# Design review: a nanobody against UPF0102 protein J6X82_05395

This site on UPF0102 protein J6X82_05395, from a Bacteroidales bacterium, posed a problem of mixed chemistry. A helix and a neighbouring strand displayed hydrophobic side chains among arginines and glutamates, so a binder had to cover nonpolar surface without leaving charges cut off from both water and partners.

Every structure and binding outcome described here was computed, not measured.

Target sequence: MKTKKQIVGSRGEEEACLWLIGQGHRVLRRNWRASHLELDIITIRGRTIHIVEVKTRSGDTPVAPESKVDYLKRQRLVRAAGAFMNDSLRGSLPADVEVQFDVLTVVFEEPEPRIQYFPQAFIPMYF

Starting nanobody (VHH) sequence: QVQLVESGGGLVQTGDSLRLSCAASGRTSSIDVMGWFRQAPGKERELVAAIFVSSGSTYYADFAKGRFTISRDNAKNMLYLRMSSLKPEDTAVYYCAALEPTYSRSGGGYFDYWGQGTQVTVSS

Residues are numbered sequentially along each chain, not by an antibody scheme.

In the starting model, the binder's CDR2 lay over the helix. Its Phe52 rested against target Glu14, Cys17, Leu18 and Arg30, and its Tyr59 against Leu18, Trp19 and Gly22. Binder Ser55 and Ser57 hydrogen-bonded to target Glu14 and Arg11, respectively. From CDR1, Asp32 formed a salt bridge with target Arg30, and Val33 met target Leu18. Framework Leu47 and CDR3 Phe111 covered target Ile21, while CDR3 Tyr110 lay along target Gly24, His25 and Arg26.

All substitutions were in the binder. Each mutant was built on and compared with the parent, meaning the best design at that point.

## CDR2 over the helix

Thr58→Val + Leu99→Val, in CDR2 and CDR3, weakened predicted binding. Position 58 stayed peripheral, grazing target Leu18 as threonine and both Glu15 and Leu18 as valine. Shortening Leu99 removed its light contact with target Ile21. That loss of nonpolar reach may have mattered, although neither substitution was tested alone. Both were dropped.

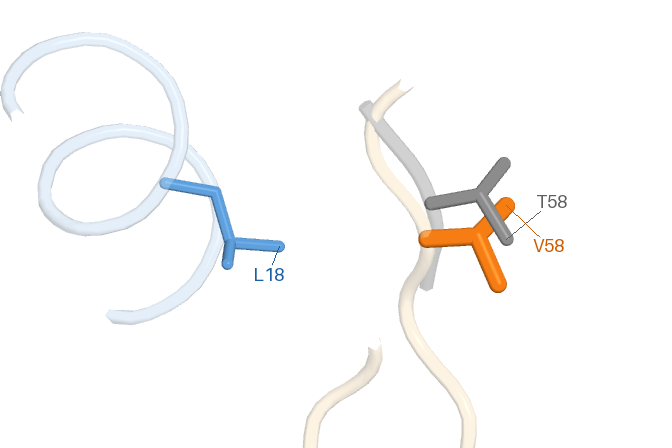
Thr58→Val beside target Leu18, with the old side chain in gray, the new one in orange and the target in blue. Only one of the repeated predictions is pictured each time, with dashes for its possible hydrogen bonds; the description keeps to bonds found in a majority of the models.

Following Phe52→Pro + Ser57→Lys, both in CDR2, the complex showed severely impaired binding in the prediction, and the parent was kept. The mutant could not be placed reliably, so only the old contacts offered an explanation. Proline removed the ring that had spanned target Glu14, Cys17, Leu18 and Arg30, while lysine put a positive charge where serine had bonded to target Arg11. Either could have been damaging.

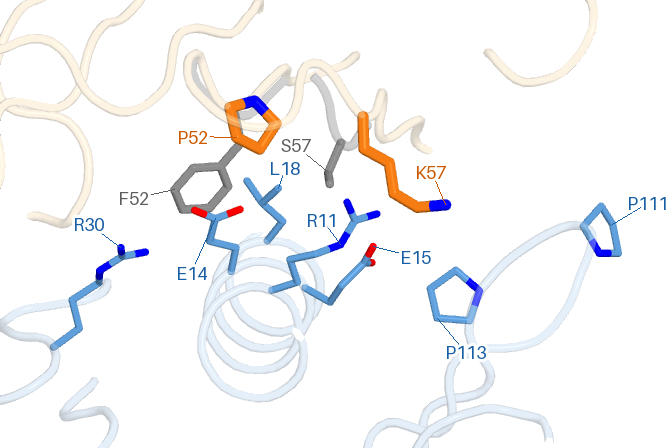
Phe52→Pro + Ser57→Lys, with target residues including Arg11, Glu14, Leu18 and Arg30.

## CDR3 along the strand and the edge of the helix

The predicted outcome of Thr58→Ala + Gly107→Ser was essentially no change, and neither was carried forward. Ala58 still brushed target Leu18, and Ser107 in CDR3 brushed Arg26 as glycine had. Elsewhere, binder Tyr103 gained packing against target Leu28 and Leu93, without evident benefit. The tolerance of alanine suggested that the Thr58 hydroxyl contributed little.

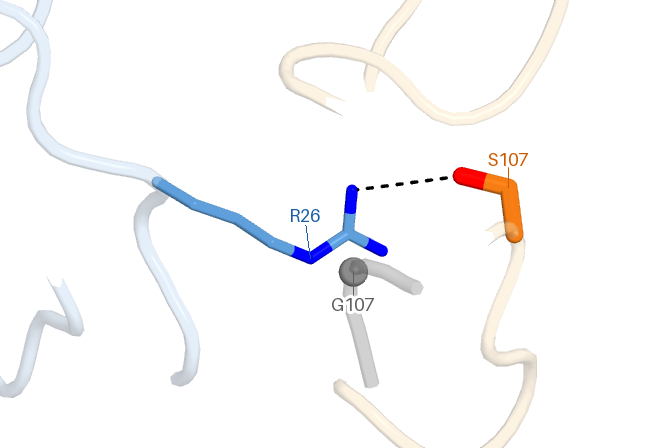
Gly107→Ser near target Arg26, with the parent superimposed on the mutant's pose.

The Ser54→Glu + Phe111→Trp mutant was predicted to have much lower affinity and was discarded. It had no dependable binding geometry. In the parent, CDR2 Ser54 had lightly touched target Glu14, so a glutamate there might have been repelled. Tryptophan might also have been too large for the space Phe111 occupied against target Ile21. The two effects could not be separated.

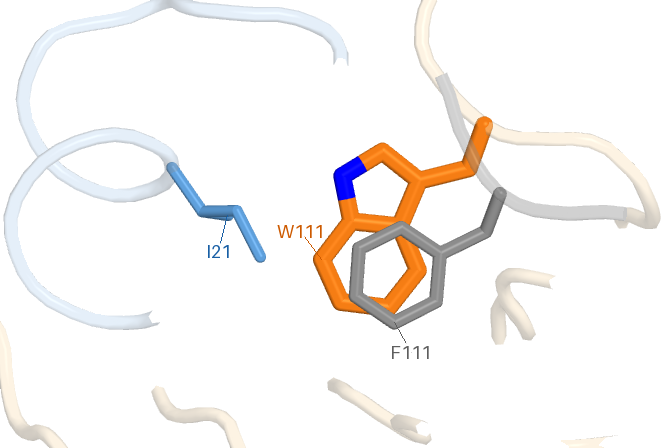
Phe111→Trp beside target Ile21.

The Tyr103→Lys substitution in CDR3 was about neutral for modelled affinity and was not adopted. Both side chains made only glancing contact with target Arg29. Exchanging an aromatic ring for a flexible cation at no clear cost suggested that this side chain bore little of the interface.

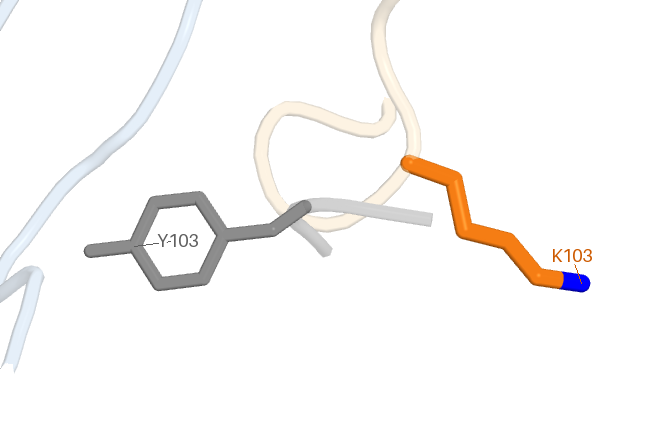
Tyr103→Lys, with the parent overlaid on the mutant's pose and no target residue near enough to draw.

## The helix face and its border with the strand

Ala50→Trp + Phe52→Asn in CDR2 greatly weakened predicted binding, leaving the parent in place. No credible complex emerged. Ala50 had sat just within reach of target Leu18, where an indole may have crowded the helix. Asparagine, being small and polar, was also unlikely to replace the packing of Phe52 on target Cys17, Leu18 and their charged neighbours.

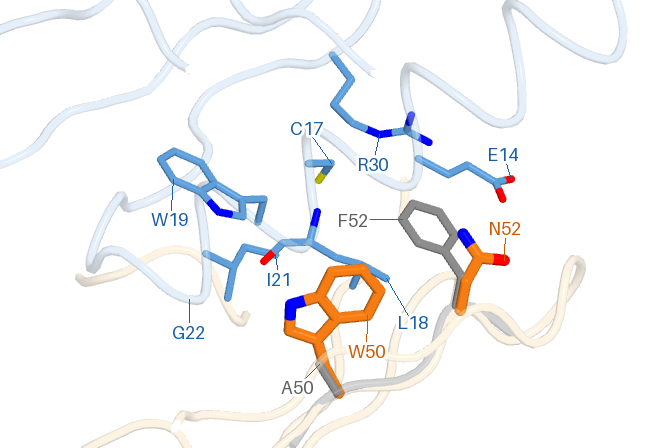
Ala50→Trp + Phe52→Asn laid onto the parent's pose, with target residues including Glu14, Cys17, Leu18, Ile21 and Arg30.

After Ser57→Tyr + Leu99→Phe, computed binding was sharply impaired, and the pair was rejected. The mutant's position on the target was uncertain. Tyrosine probably could not reproduce the short reach of serine's hydrogen bond to target Arg11, and phenylalanine may have fitted poorly where leucine had skimmed target Ile21.

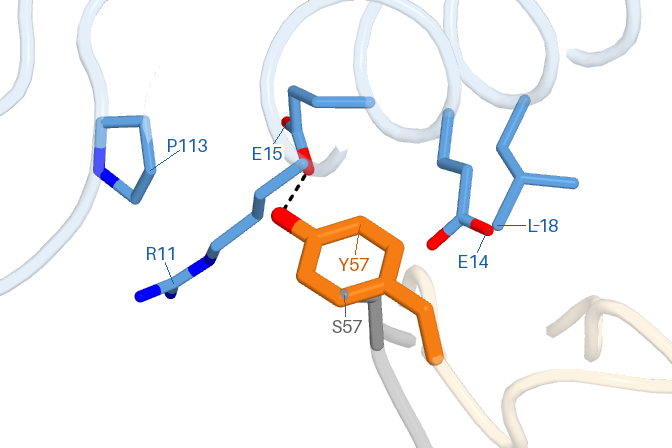
Ser57→Tyr, with target Arg11, Glu14, Glu15, Leu18 and Pro113.

For Gly108→Gln in CDR3, the expected outcome was little change in target engagement. Glutamine, like glycine, only grazed target Arg26. Binder Arg105 gained a backbone hydrogen bond to that arginine, but the extra contact brought no clear advantage, and Gly108 was retained.

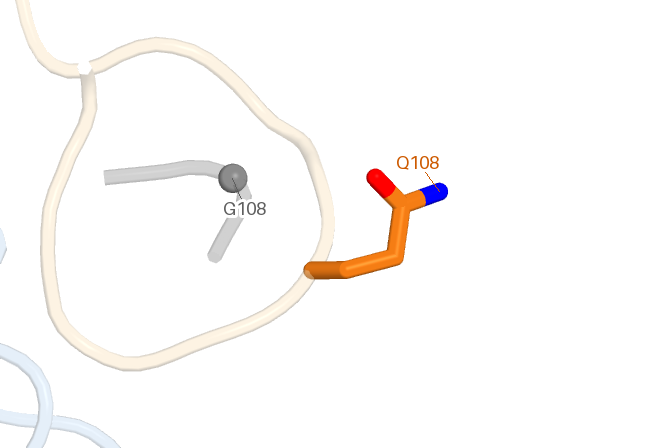
Gly108→Gln, with the parent superimposed on the mutant's pose and no target residue close enough to show.

The CDR2 mutant Ala50→Val + Ser54→Lys was predicted to roughly preserve affinity and did not replace the parent. Where alanine had brushed target Leu18, valine packed against Ile21, while Lys54 lost serine's faint contact with target Glu14. Position 50 therefore seemed to have room for a modest increase in size, and Ser54 appeared dispensable.

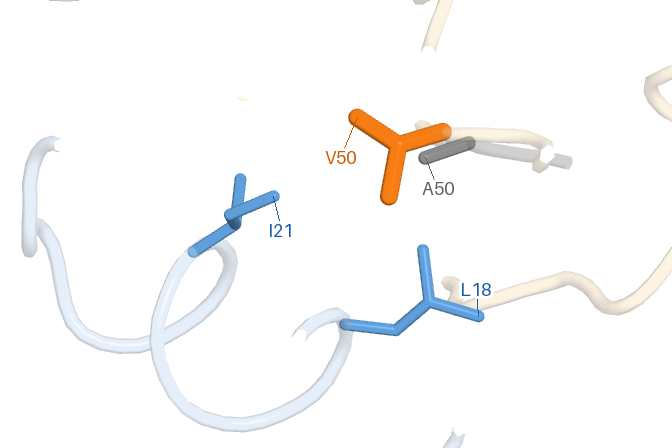
Ala50→Val beside target Leu18 and Ile21.

The Phe52→Arg + Leu99→Trp substitutions greatly reduced predicted affinity and were dropped. With no trustworthy arrangement to inspect, the cause remained an inference. Arginine brought a positive charge to where Phe52 had covered target Leu18 and met Arg30, and tryptophan added considerable bulk near target Ile21.

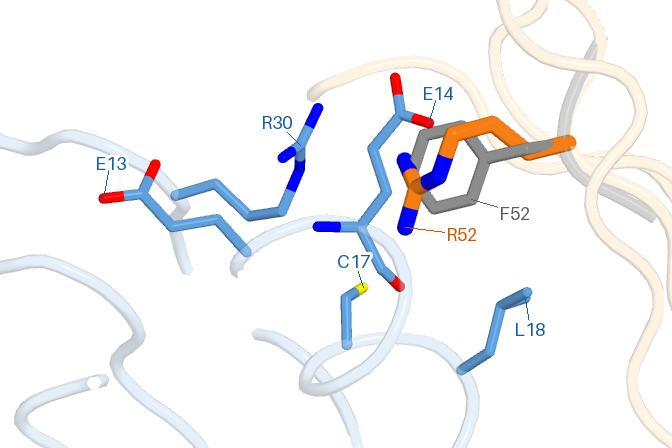
Phe52→Arg laid onto the parent's pose, with target Glu13, Glu14, Cys17, Leu18 and Arg30.

Tyr110→Trp in CDR3 left modelled binding much as it was. The indole kept tyrosine's packing against target Gly24 and Arg26 but lost that against His25. This position apparently accepted either aromatic ring, and the tyrosine stayed.

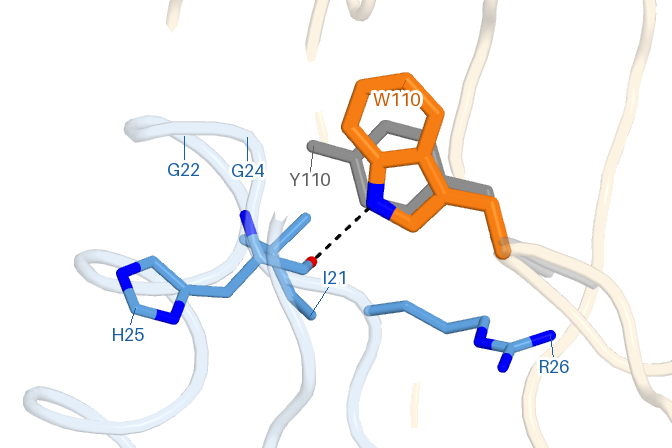
Tyr110→Trp, with target Ile21, Gly22, Gly24, His25 and Arg26.

## The helix flanks and the middle of CDR3

Following Ser57→Tyr + Tyr59→Leu, the complex showed far poorer predicted binding, so the starting design remained the parent. The mutant had no well-defined placement. A bulky ring again replaced the serine that bonded to target Arg11, while leucine offered less surface than Tyr59 had spread across target Leu18, Trp19 and Gly22. Both mutants carrying Tyr57 fared badly, which cast suspicion on it without isolating it.

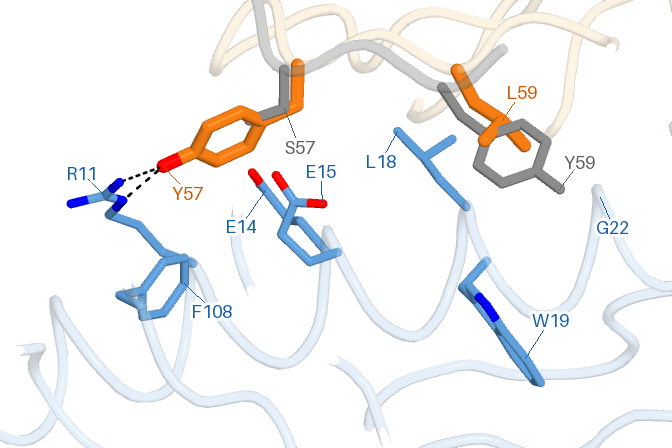
Ser57→Tyr + Tyr59→Leu, with target residues including Arg11, Glu14, Leu18, Trp19 and Gly22.

The predicted outcome of Ser57→Thr + Ser106→Pro was an improvement in binding, and this mutant became the parent. Whereas Ser57 had bonded to target Arg11, Thr57 hydrogen-bonded to Glu14 and nestled against Glu14 and Glu15. In CDR3, Ser106 had made no lasting contact, but Pro106 lightly touched target Ser92 and Pro94. Threonine kept a short-range hydroxyl while adding a methyl group for packing, and proline may have stiffened the loop. Either or both could have supplied the gain.

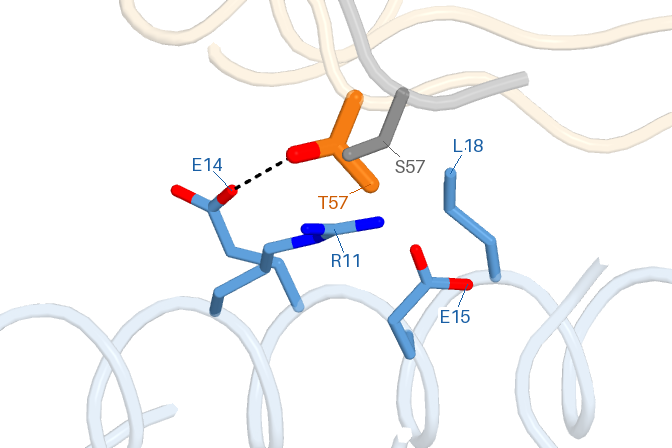
Ser57→Thr, with target Arg11, Glu14, Glu15 and Leu18.

Thr102→Lys in CDR3 was computed to be affinity-enhancing and was carried forward. Position 102 itself gave up a backbone hydrogen bond to target Arg29, keeping only a slight contact. However, binder Pro101 now packed against target Arg29 and Arg30, and binder Ser104 hydrogen-bonded to the backbone of target Val27. The benefit probably came from the way the surrounding loop settled, since the lysine formed no salt bridge with the target.

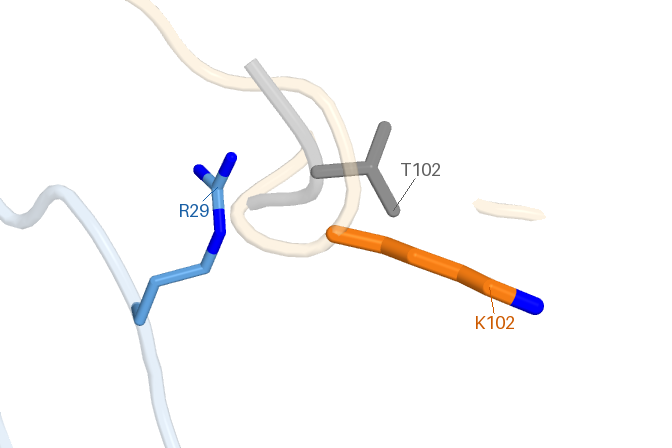
Thr102→Lys beside target Arg29.

The Tyr59→Phe + Pro106→Asp substitutions sharply reduced predicted affinity and were rejected. Phe59 kept contact with target Leu18 and Trp19 but lost Gly22. In this parent, Pro106 had come to rest against target Leu28, Leu89 and Ser92, whereas Asp106 merely skimmed Asp87 and Ser92. The binder shifted, its Pro101 and Ser104 lost backbone hydrogen bonds to target Arg29, and Ser104 also came away from target Leu28. A carboxylate near leucines and another aspartate plausibly unsettled CDR3, though the missing Tyr59 hydroxyl could have contributed.

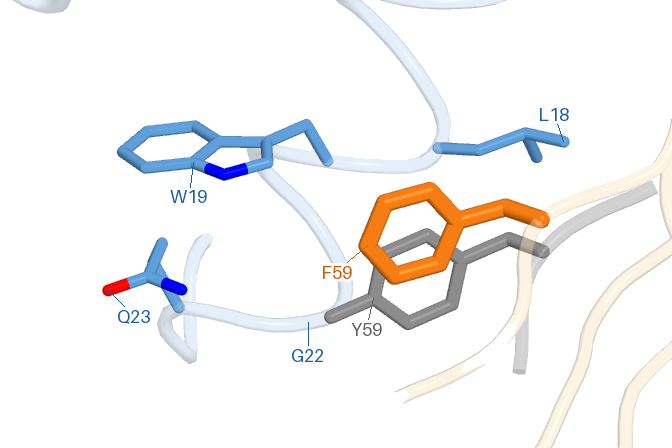
Tyr59→Phe, with target Leu18, Trp19, Gly22 and Gln23.

## The whole interface

The best design carried Ser57→Thr + Thr102→Lys + Ser106→Pro. Its predicted binding was far better than that of the starting design, and its interface was modelled with confidence.

Final sequence: QVQLVESGGGLVQTGDSLRLSCAASGRTSSIDVMGWFRQAPGKERELVAAIFVSSGTTYYADFAKGRFTISRDNAKNMLYLRMSSLKPEDTAVYYCAALEPKYSRPGGGYFDYWGQGTQVTVSS

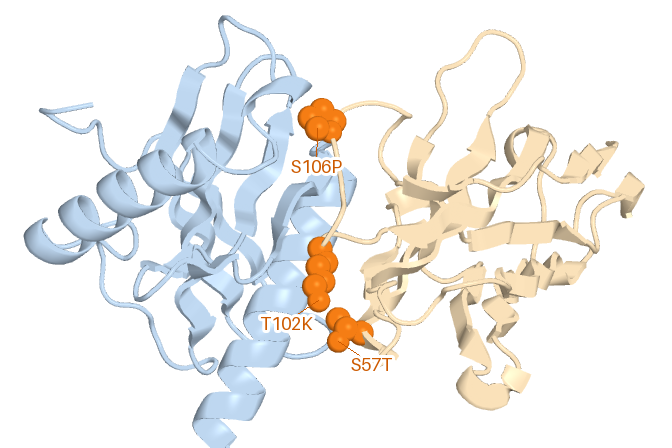
The final complex, with the target in pale blue, the binder in pale orange and the Thr57, Lys102 and Pro106 side chains as orange spheres.

Over the helix, the predictions favored nonpolar cover bordered by small hydroxyl groups. Binder Phe52, Tyr59 and Val33 covered target Leu18, while Leu47 and Phe111 covered target Ile21. Binder Ser55 bonded to target Glu14, and in the final model Thr57 bonded to both Arg11 and Glu14. Salt bridges joined binder Asp32, Lys65 and Asp112 to target Arg30, Glu112 and Arg26, respectively.

Along the strand, they favored a closely seated CDR3, with backbone hydrogen bonds to target Arg26 and Arg29 and with binder Leu99 against target Val27. Lysine was preferred to threonine at binder position 102, and compact, nonpolar Pro106 appeared to suit target Leu28 and Leu89. Binder Val50, Lys54, Ala58, Lys103, Ser107, Gln108 and Trp110 were tolerated in the starting background but offered no clear gain.

Every predicted loss came from paired substitutions, so the cautions remained provisional. On that evidence, the predictions favored keeping binder Phe52, Tyr59, Leu99 and Phe111, and avoiding large side chains at positions 50 and 57 and acidic ones at 54 and 106.